The target is a calcium-binding protein from an unclassified Mesorhizobium.

Target sequence: MWTSASYALSAGTSIEVIGTTKDAGTTAIDLTGNESAQTIQGNAGANVINGGGGADKLSGFGGNDIFVFNSALGNGNVDKVTDFNPSQNKIHLDDAIFADLELGTLASDSFFAGNAAHDSSDHIIYNSSTGALSYDSDGTGGASQTLFATLSPDLSLTAASFFVT

Starting minibinder: HREFLRRSFSIAIETLELLLEQIKKNNVDDEEIDRLIDEIEDEDLREEVRDIVRVFLYEFREAGVDMEKLERKIKKQIKFFEKKLAEV

In silico complex, binder last:
């Protein structure tokens, strides 16, 4: 599936690839997958990319892109974002899905770069060695962290890359 | 300084109130909203509001949008900025 305009897959559609045409250029285009695994490829413009359910492969291809996570966590719903750029891109987290986060820019003490939460305030955990991005509802408490995305390793990621809406 | 931040948060609130009004009327004027965003003096807040508005419009334009949920999210964000303004 190739589009020059914003597009959302209907539920139950078997399309596996959503891409943009060369004619789209740097136009701001928003792309939404469905409950199945998709490969979604934006353009050089500002894109809102929502993989939906399933294990998706998401590429922004430059521009000020926003990757939206508003689907249920777990059950292999882990998206790979192939080209996340912390200086241009943001991750938007749905407050109903990530229920222990306060609305707005992610609080700096809610973010930890490491393989697991180091205290009870760490809710978004980025493993810079693997690129794993996980959510932990209670930090060092009894709850296990849940992988929801994989980014590139070694990014200069901070709480500023995340917004809770 | 404080006045700089107060003006910036006030415009951010005004922008989201305008967005909410336009969405409820199903008559969104992207250029009018962008002009308000451009008036936000604090660069970090300006770009944050731009991103927020872009995602709210994305949600509004989806087929089968849950308008009640979208309106609640926008109102919640307005209250968040009102709290920030009061703290300046």
């Amino acid at each position: 599936m190739w589009t020059s305009a914003s597009y959302a897959l209907s539920a139950g559609t078997s399309i596996e690839v959503i891409g943009t045409t060369k004619d789209a250029g740097t136009t701001a285009i928003d792309l939404t997958g469905n409950e199945s695994a998709q490969t979604i490829q934006g353009n050089a413009g500002a894109n809102v990319i929502n993989g939906g359910g399933g294990a998706d492969k998401l590429s922004g291809f430059g521009g000020n892109d926003i990757f939206v996570f508003n689907s249920a966590l777990g059950n292999g719903n882990v998206d790979k974002v192939t080209d996340f750029n912390p200086s241009q891109n943001k991750i938007h987290l749905d407050d109903a899905i990530f229920a222990d986060l306060e609305l707005g820019t992610l609080a700096s003490d809610s973010f930890f770069a490491g393989n697991a939460a180091h205290d009870s305030s760490d809710h978004i955990i980025y493993n810079s060695s693997t690129g794993a991005l996980s959510y932990d509802s209670d930090g060092t408490g009894g709850a296990s962290q849940t992988l929801f995305a994989t980014l590139s390793p070694d990014l200069s990621l901070t709480a500023a890359s995340f917004f809770v809406t | 300084h404080r006045e700089f931040l107060r003006r910036s948060f006030s415009i951010a609130i005004e922008t989201l109130e305008l967005l909410l009004e336009q969405i409820k009327k199903n008559n969104v004027d992207d250029e009018e909203i962008d002009r308000l965003i451009d008036e936000i003096e604090d660069e970090d807040l300006r770009e944050e509001v731009r991103d927020i508005v872009r995602v709210f419009l994305y949600e509004f334009r989806e087929a089968g949008v849950d308008m009640e949920k979208l309106e609640r999210k926008i109102k919640k964000q307005i209250k968040f900025f009102e709290k920030k303004l009061a703290e300046v």

Every structure described here, and every gain, loss or tie in binding, is a computational estimate rather than a measurement.

## Step 1: F56E

F56E versus the incumbent, here the starting design: predicted to bind more weakly. Binder F56, on helix 3, only grazes target T165, yet the glutamate variant cannot be placed reliably on the target. So light a contact does not explain the loss, though a charge may be poorly tolerated where a nonpolar ring sat. F56 stays.

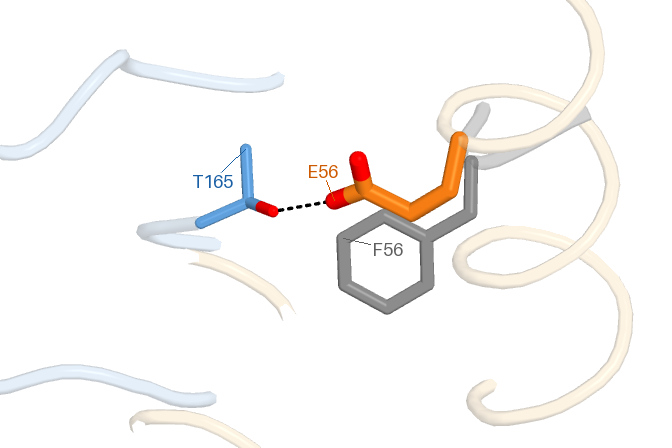
F56E beside target T165, with the old side chain in gray, the new one in orange and the target in blue. These views use one predicted model apiece and draw its polar contacts as dashes; the text counts only contacts that most of the models share.

## Step 2: E48Q, V55Q

When E48Q and V55Q enter the incumbent, predicted binding weakens. On binder helix 3, E48 hydrogen-bonds to target T105 and lies against F163, while V55 rests on target I66 and H92. The variant has no dependable binding geometry. A polar amide may suit the surface around I66 poorly, but the charge at 48 disappears at the same time. Neither edit is kept.

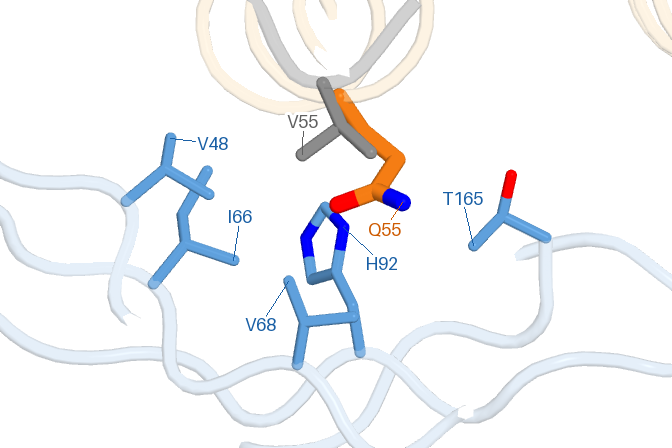
V55Q among target V48, I66, V68, H92 and T165.

## Step 3: D51Y, Y58L, K73N, K76Y

The modelled affinity of the D51Y, Y58L, K73N, K76Y variant comes out far behind the incumbent's. Beforehand, binder D51 touches target I66, and Y58 covers target D30 and V48 while hydrogen-bonding to T32. On helix 4, K73 and K76 form salt bridges with target D94 and D95, respectively. The edits remove both positive charges and the phenol at 58, and the binder's placement becomes uncertain. The set is dropped, with no single cause isolated.

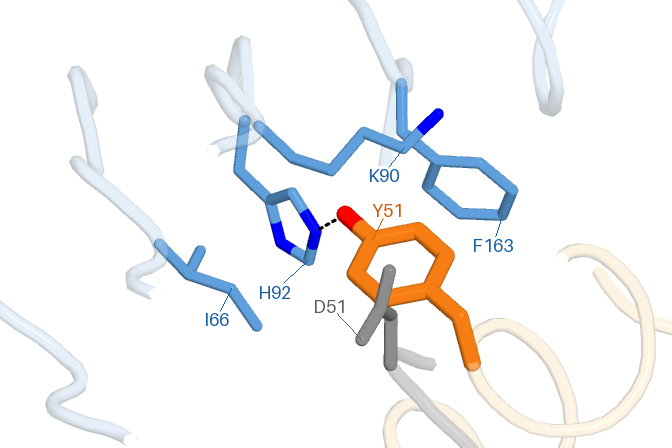
D51Y near target I66, K90, H92 and F163.

## Step 4: F80Y

For variant F80Y, computed affinity is similar to the incumbent's. Either ring on binder helix 4 lies against target L103 and G104, so the hydroxyl seems to add little. Contacts appear elsewhere, including a hydrogen bond from binder Y58 to target N50, without a net benefit. F80 stays.

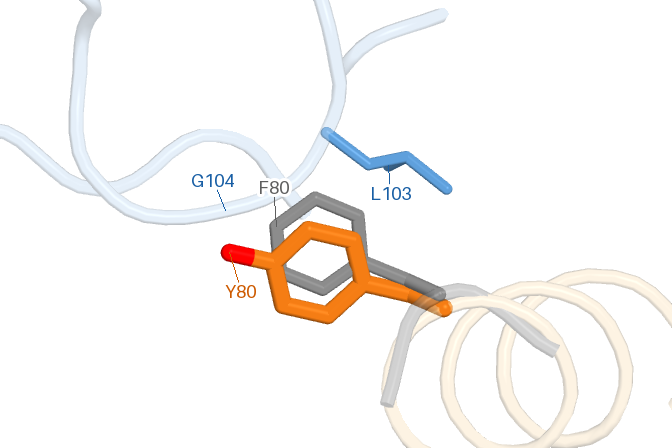
F80Y against target L103 and G104.

## Step 5: V55I

V55I versus the incumbent: much stronger predicted binding. Isoleucine keeps valine's contacts with target I66 and H92 and also reaches F163. Its extra carbon probably fills nonpolar space over these target strands. Nearby, binder D51 gains a salt bridge to target K90 and contact with F163, while binder E48 and Q77 lose touch with that ring. The V55I variant becomes the incumbent.

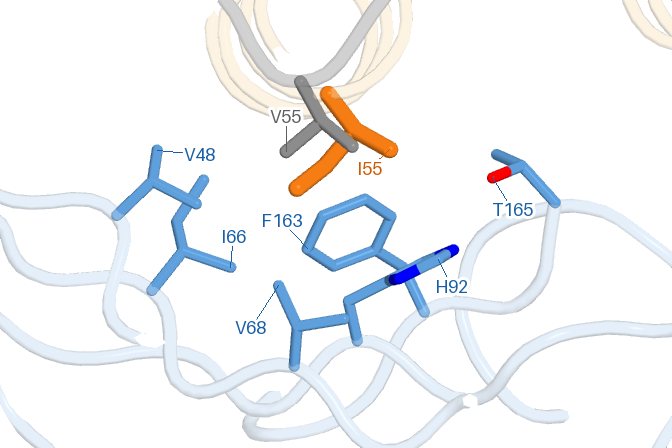
V55I among target I66, H92, F163 and their neighbours.

## Step 6: I52T, E62Q

With I52T and E62Q introduced into the incumbent, modelled binding improves. Binder I52 touches target F163 and T165, whereas the smaller threonine keeps only T165. In the binder loop, E62 brushes target T32, and Q62 brushes both T32 and A8. Removing a negative charge might help near a surface that carries target D30, but the contacts offer no clear explanation, and the edits are not tested apart. Both carry forward.

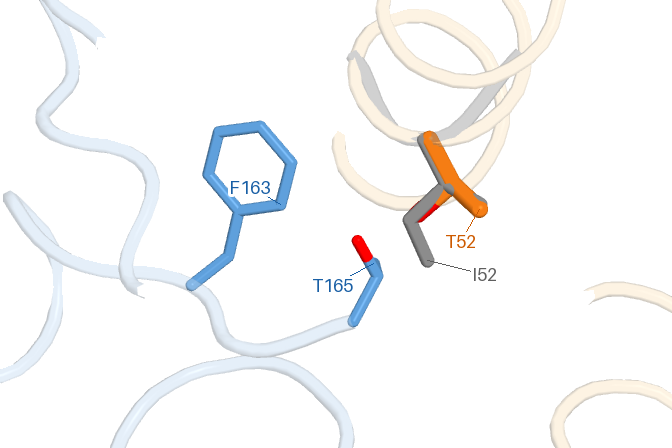
I52T beside target F163 and T165.

## Step 7: E48Q, D51Q, R54W, K73H

Set against the incumbent, the E48Q, D51Q, R54W, K73H variant falls far behind in predicted affinity. Four charged side chains become largely neutral, and no trustworthy complex emerges. Two had formed salt bridges, binder D51 with target K90 and binder K73 with target D94, while R54 had hydrogen-bonded to the backbone of target N64. Lost charge pairing and tryptophan's bulk are both plausible causes. The edits are discarded.

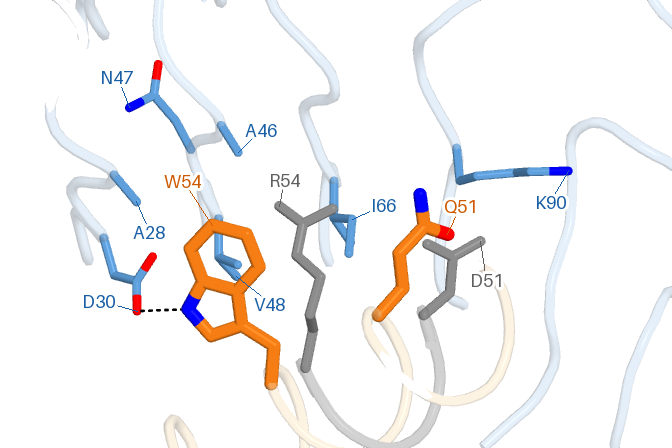
R54W and D51Q near target A46, V48, I66 and K90.

## Step 8: E48D, R54K, Y58M, K76Q

The variant with E48D, R54K, Y58M and K76Q has much lower computed affinity than the incumbent. Its position on the target is unresolved. Aspartate and lysine preserve charge but alter reach and hydrogen-bond geometry. Methionine cannot reproduce binder Y58's hydrogen bonds to target T32 and N50, nor glutamine K76's salt bridge to target D95. Any of these could contribute, and none is kept.

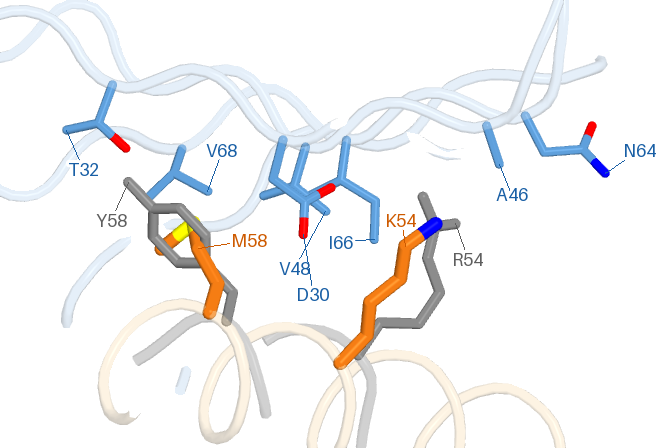
Y58M and R54K near target D30, T32, V48, N64 and I66.

## Step 9: E48K, I55T, F56L, Y58N

E48K, I55T, F56L and Y58N versus the incumbent: predicted to be far weaker. The set reverses a binder charge beside target G104 and T105 and shrinks the side chains at 55, 56 and 58. Thinner nonpolar coverage of the target strands is a reasonable guess, although there is no reliable bound structure to confirm it. The incumbent stands.

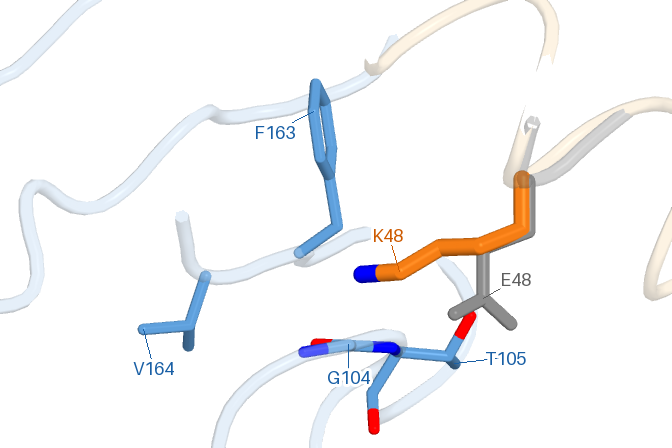
E48K near target G104, T105, F163 and V164, with the variant laid onto the earlier design's pose.

## Step 10: I55V, Q62R

When I55V and Q62R are made in the incumbent, expected binding weakens sharply. Valine touches target I66, V68 and H92 but no longer reaches F163, and binder D51 also loses that ring. R62 only skims target A8, T32 and N50. This mirrors step 5 and points to the shortened residue 55, though arginine may share the cost. I55 and Q62 stay.

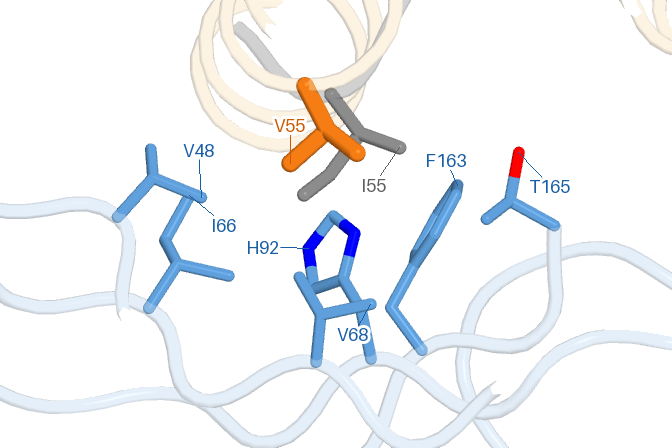
I55V among target I66, V68, H92 and F163.

## Step 11: E48R

The predicted affinity of the E48R variant comes out behind the incumbent's. Arginine still hydrogen-bonds to target T105, and adds contact with F163 and a hydrogen bond to the A160 backbone. However, binder D51 loses its salt bridge to target K90, and binder F80 leaves target G104. A positive charge near K90 may cost more than the new contacts return. E48 stays.

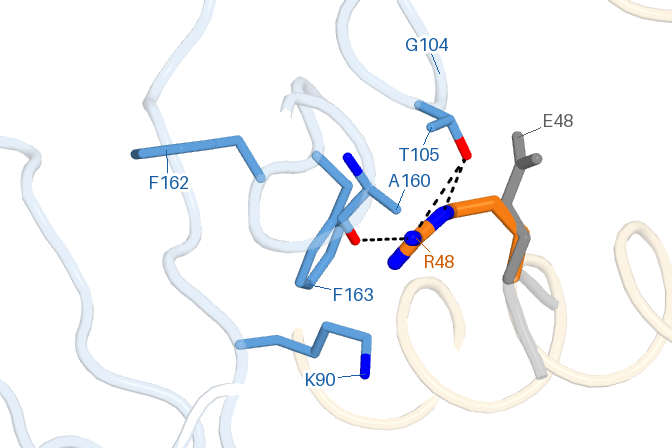
E48R near target K90, T105, A160 and F163.

## Step 12: E21D, D30E, K73R, Q77M

For the variant with binder edits E21D, D30E, K73R and Q77M, modelled affinity is higher than the incumbent's. R73 trades lysine's salt bridge with target D94 for one with D95, and hydrogen-bonds to both the backbone and side chain of target T165. M77 settles against target L103 and T165, which glutamine only grazed. Binder positions 21 and 30 make no persistent target contact, so arginine's branched hydrogen-bonding group and methionine's flexible nonpolar chain are the likelier contributors, though neither is isolated. All four edits carry forward.

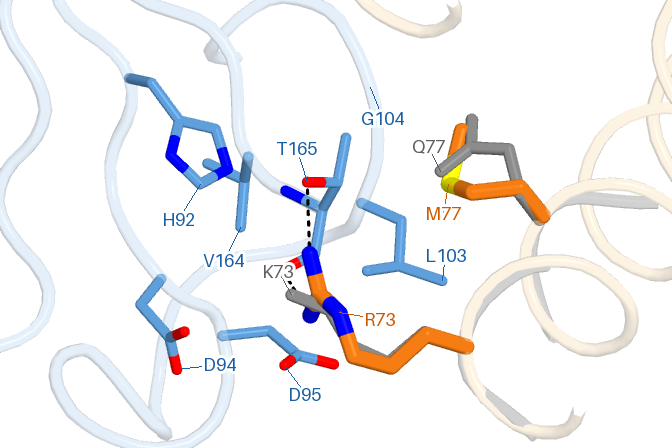
K73R and Q77M near target D94, D95, L103 and T165.

## Step 13: D51H

D51H versus the incumbent: weaker computed binding. Histidine keeps aspartate's contacts with target I66 and F163 and adds H92, but gives up the salt bridge to K90. Binder I55 also loses target F163. The small acid seems to fit better because it pairs with the lysine while leaving room for I55. D51 stays.

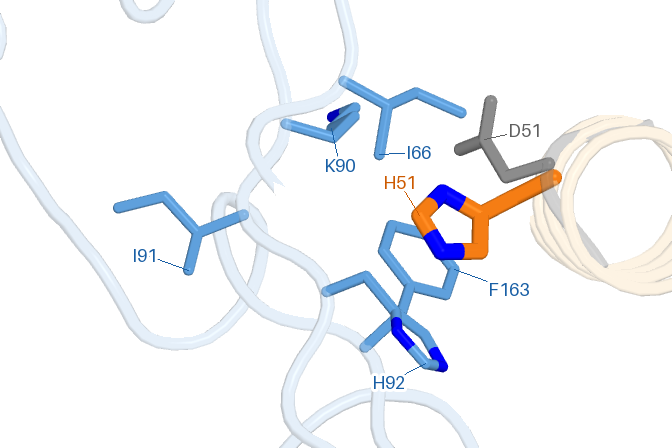
D51H among target I66, K90, H92 and F163.

## Step 14: R54M, I55Y, Y58H, R73S

Introducing R54M, I55Y, Y58H and R73S into the incumbent greatly weakens predicted binding. The binder loses the arginines that hydrogen-bond to target N64 and T165. Tyrosine may crowd the space I55 fills, and histidine at 58 may fall short of target T32 and N50. With no credible docked arrangement, these remain conjectures. The set is dropped.

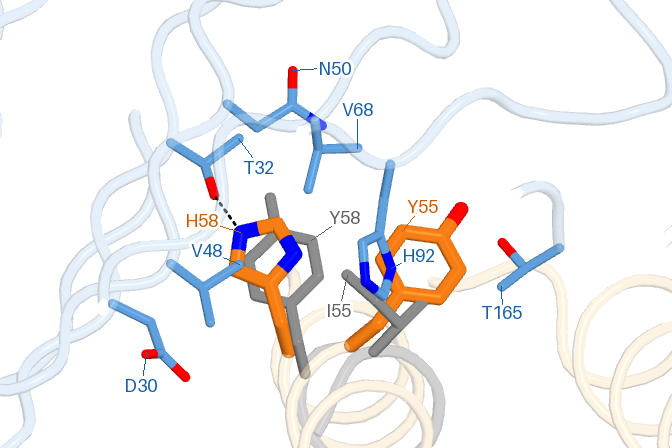
Y58H and I55Y near target D30, T32, V48, N50 and H92.

## Step 15: E48D, F80Q

In modelled affinity, the E48D, F80Q variant trails the incumbent. The shorter D48 keeps a hydrogen bond to target T105 but loses its backbone and G104. Q80 hydrogen-bonds to target E102 and the L103 backbone, yet also leaves G104, and binder M77 slips off target T165. The new polar bonds apparently do not repay the combined loss of reach and aromatic surface. Neither edit is kept.

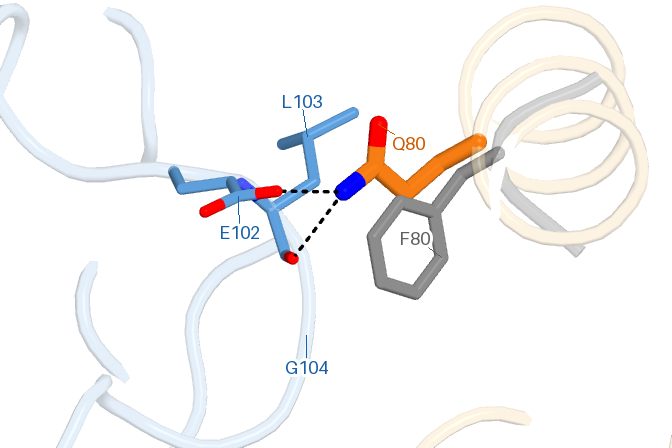
F80Q beside target E102, L103 and G104.

## Step 16: D51A, R54L, Y58N, F80Y

With D51A, R54L, Y58N and F80Y, predicted affinity is far lower than the incumbent's. The binder shifts on the target: A51 and L54 meet target V48, Y80 moves from target L103 to F163, and N58 finds no lasting partner. The salt bridge to target K90 disappears, as do binder E48's hydrogen bonds to T105. Since F80Y alone is neutral in step 4, the helix 3 edits are the likelier cause. The incumbent stands.

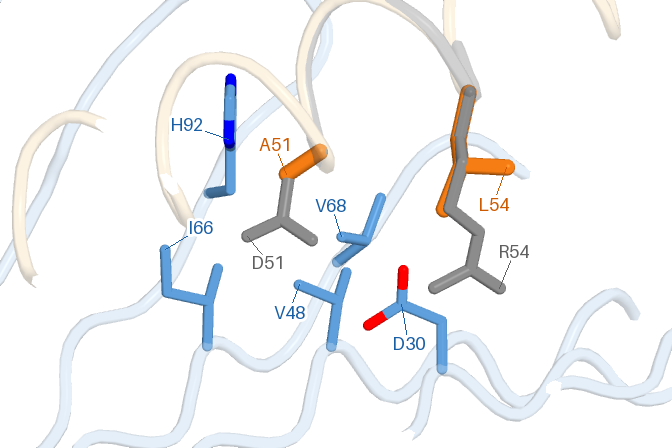
D51A and R54L near target V48, I66 and H92, with the old binder laid onto the new pose.

## Final design

The best design is the step 12 variant, predicted to bind far more strongly than the start. It carries E21D, D30E, I52T, V55I, E62Q, K73R and Q77M, and its interface is modelled with confidence.

Final sequence: HREFLRRSFSIAIETLELLLDQIKKNNVDEEEIDRLIDEIEDEDLREEVRDTVRIFLYEFRQAGVDMEKLERRIKKMIKFFEKKLAEV

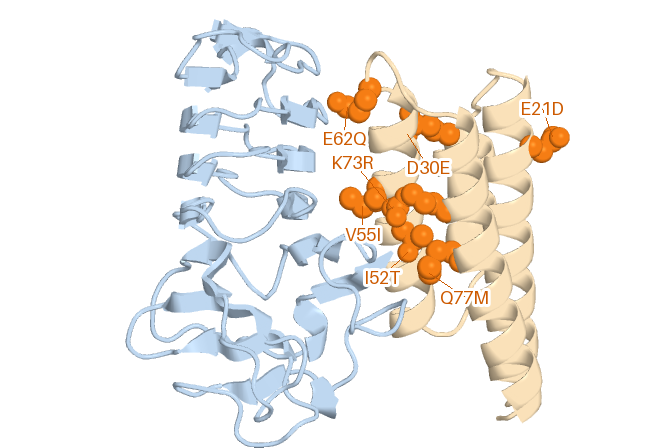
The whole final complex, with the target in pale blue, the binder in pale orange and side chains that differ from the start as orange spheres.

## What the predictions favor

The predictions favor a nonpolar centre on binder helix 3, bordered by matched polar groups. The clearest preference is isoleucine at 55, spanning target I66, H92 and F163. Single edits also support aspartate over histidine at 51, opposite target K90, glutamate over arginine at 48, beside target T105, and phenylalanine over glutamate at 56.

Evidence for the rest comes mostly from grouped edits. It favors binder R54 reaching the backbone of target N64, and Y58 lying over target D30 and V48 while hydrogen-bonding to T32 and N50. Binder T52 and Q62 help as a pair, with Q62 hydrogen-bonding to target T32 in the final model. On helix 4, the favored arrangement has positive R73 and K76 facing target D95, nonpolar M77 against target L103 and T165, and an aromatic ring at 80, either phenylalanine or tyrosine, over target L103 and G104.

The predictions argue against a smaller or more polar residue at 55, against replacing several of the contacting side chains of helix 3 at once, and against trading the salt bridge to target K90 for extra contacts.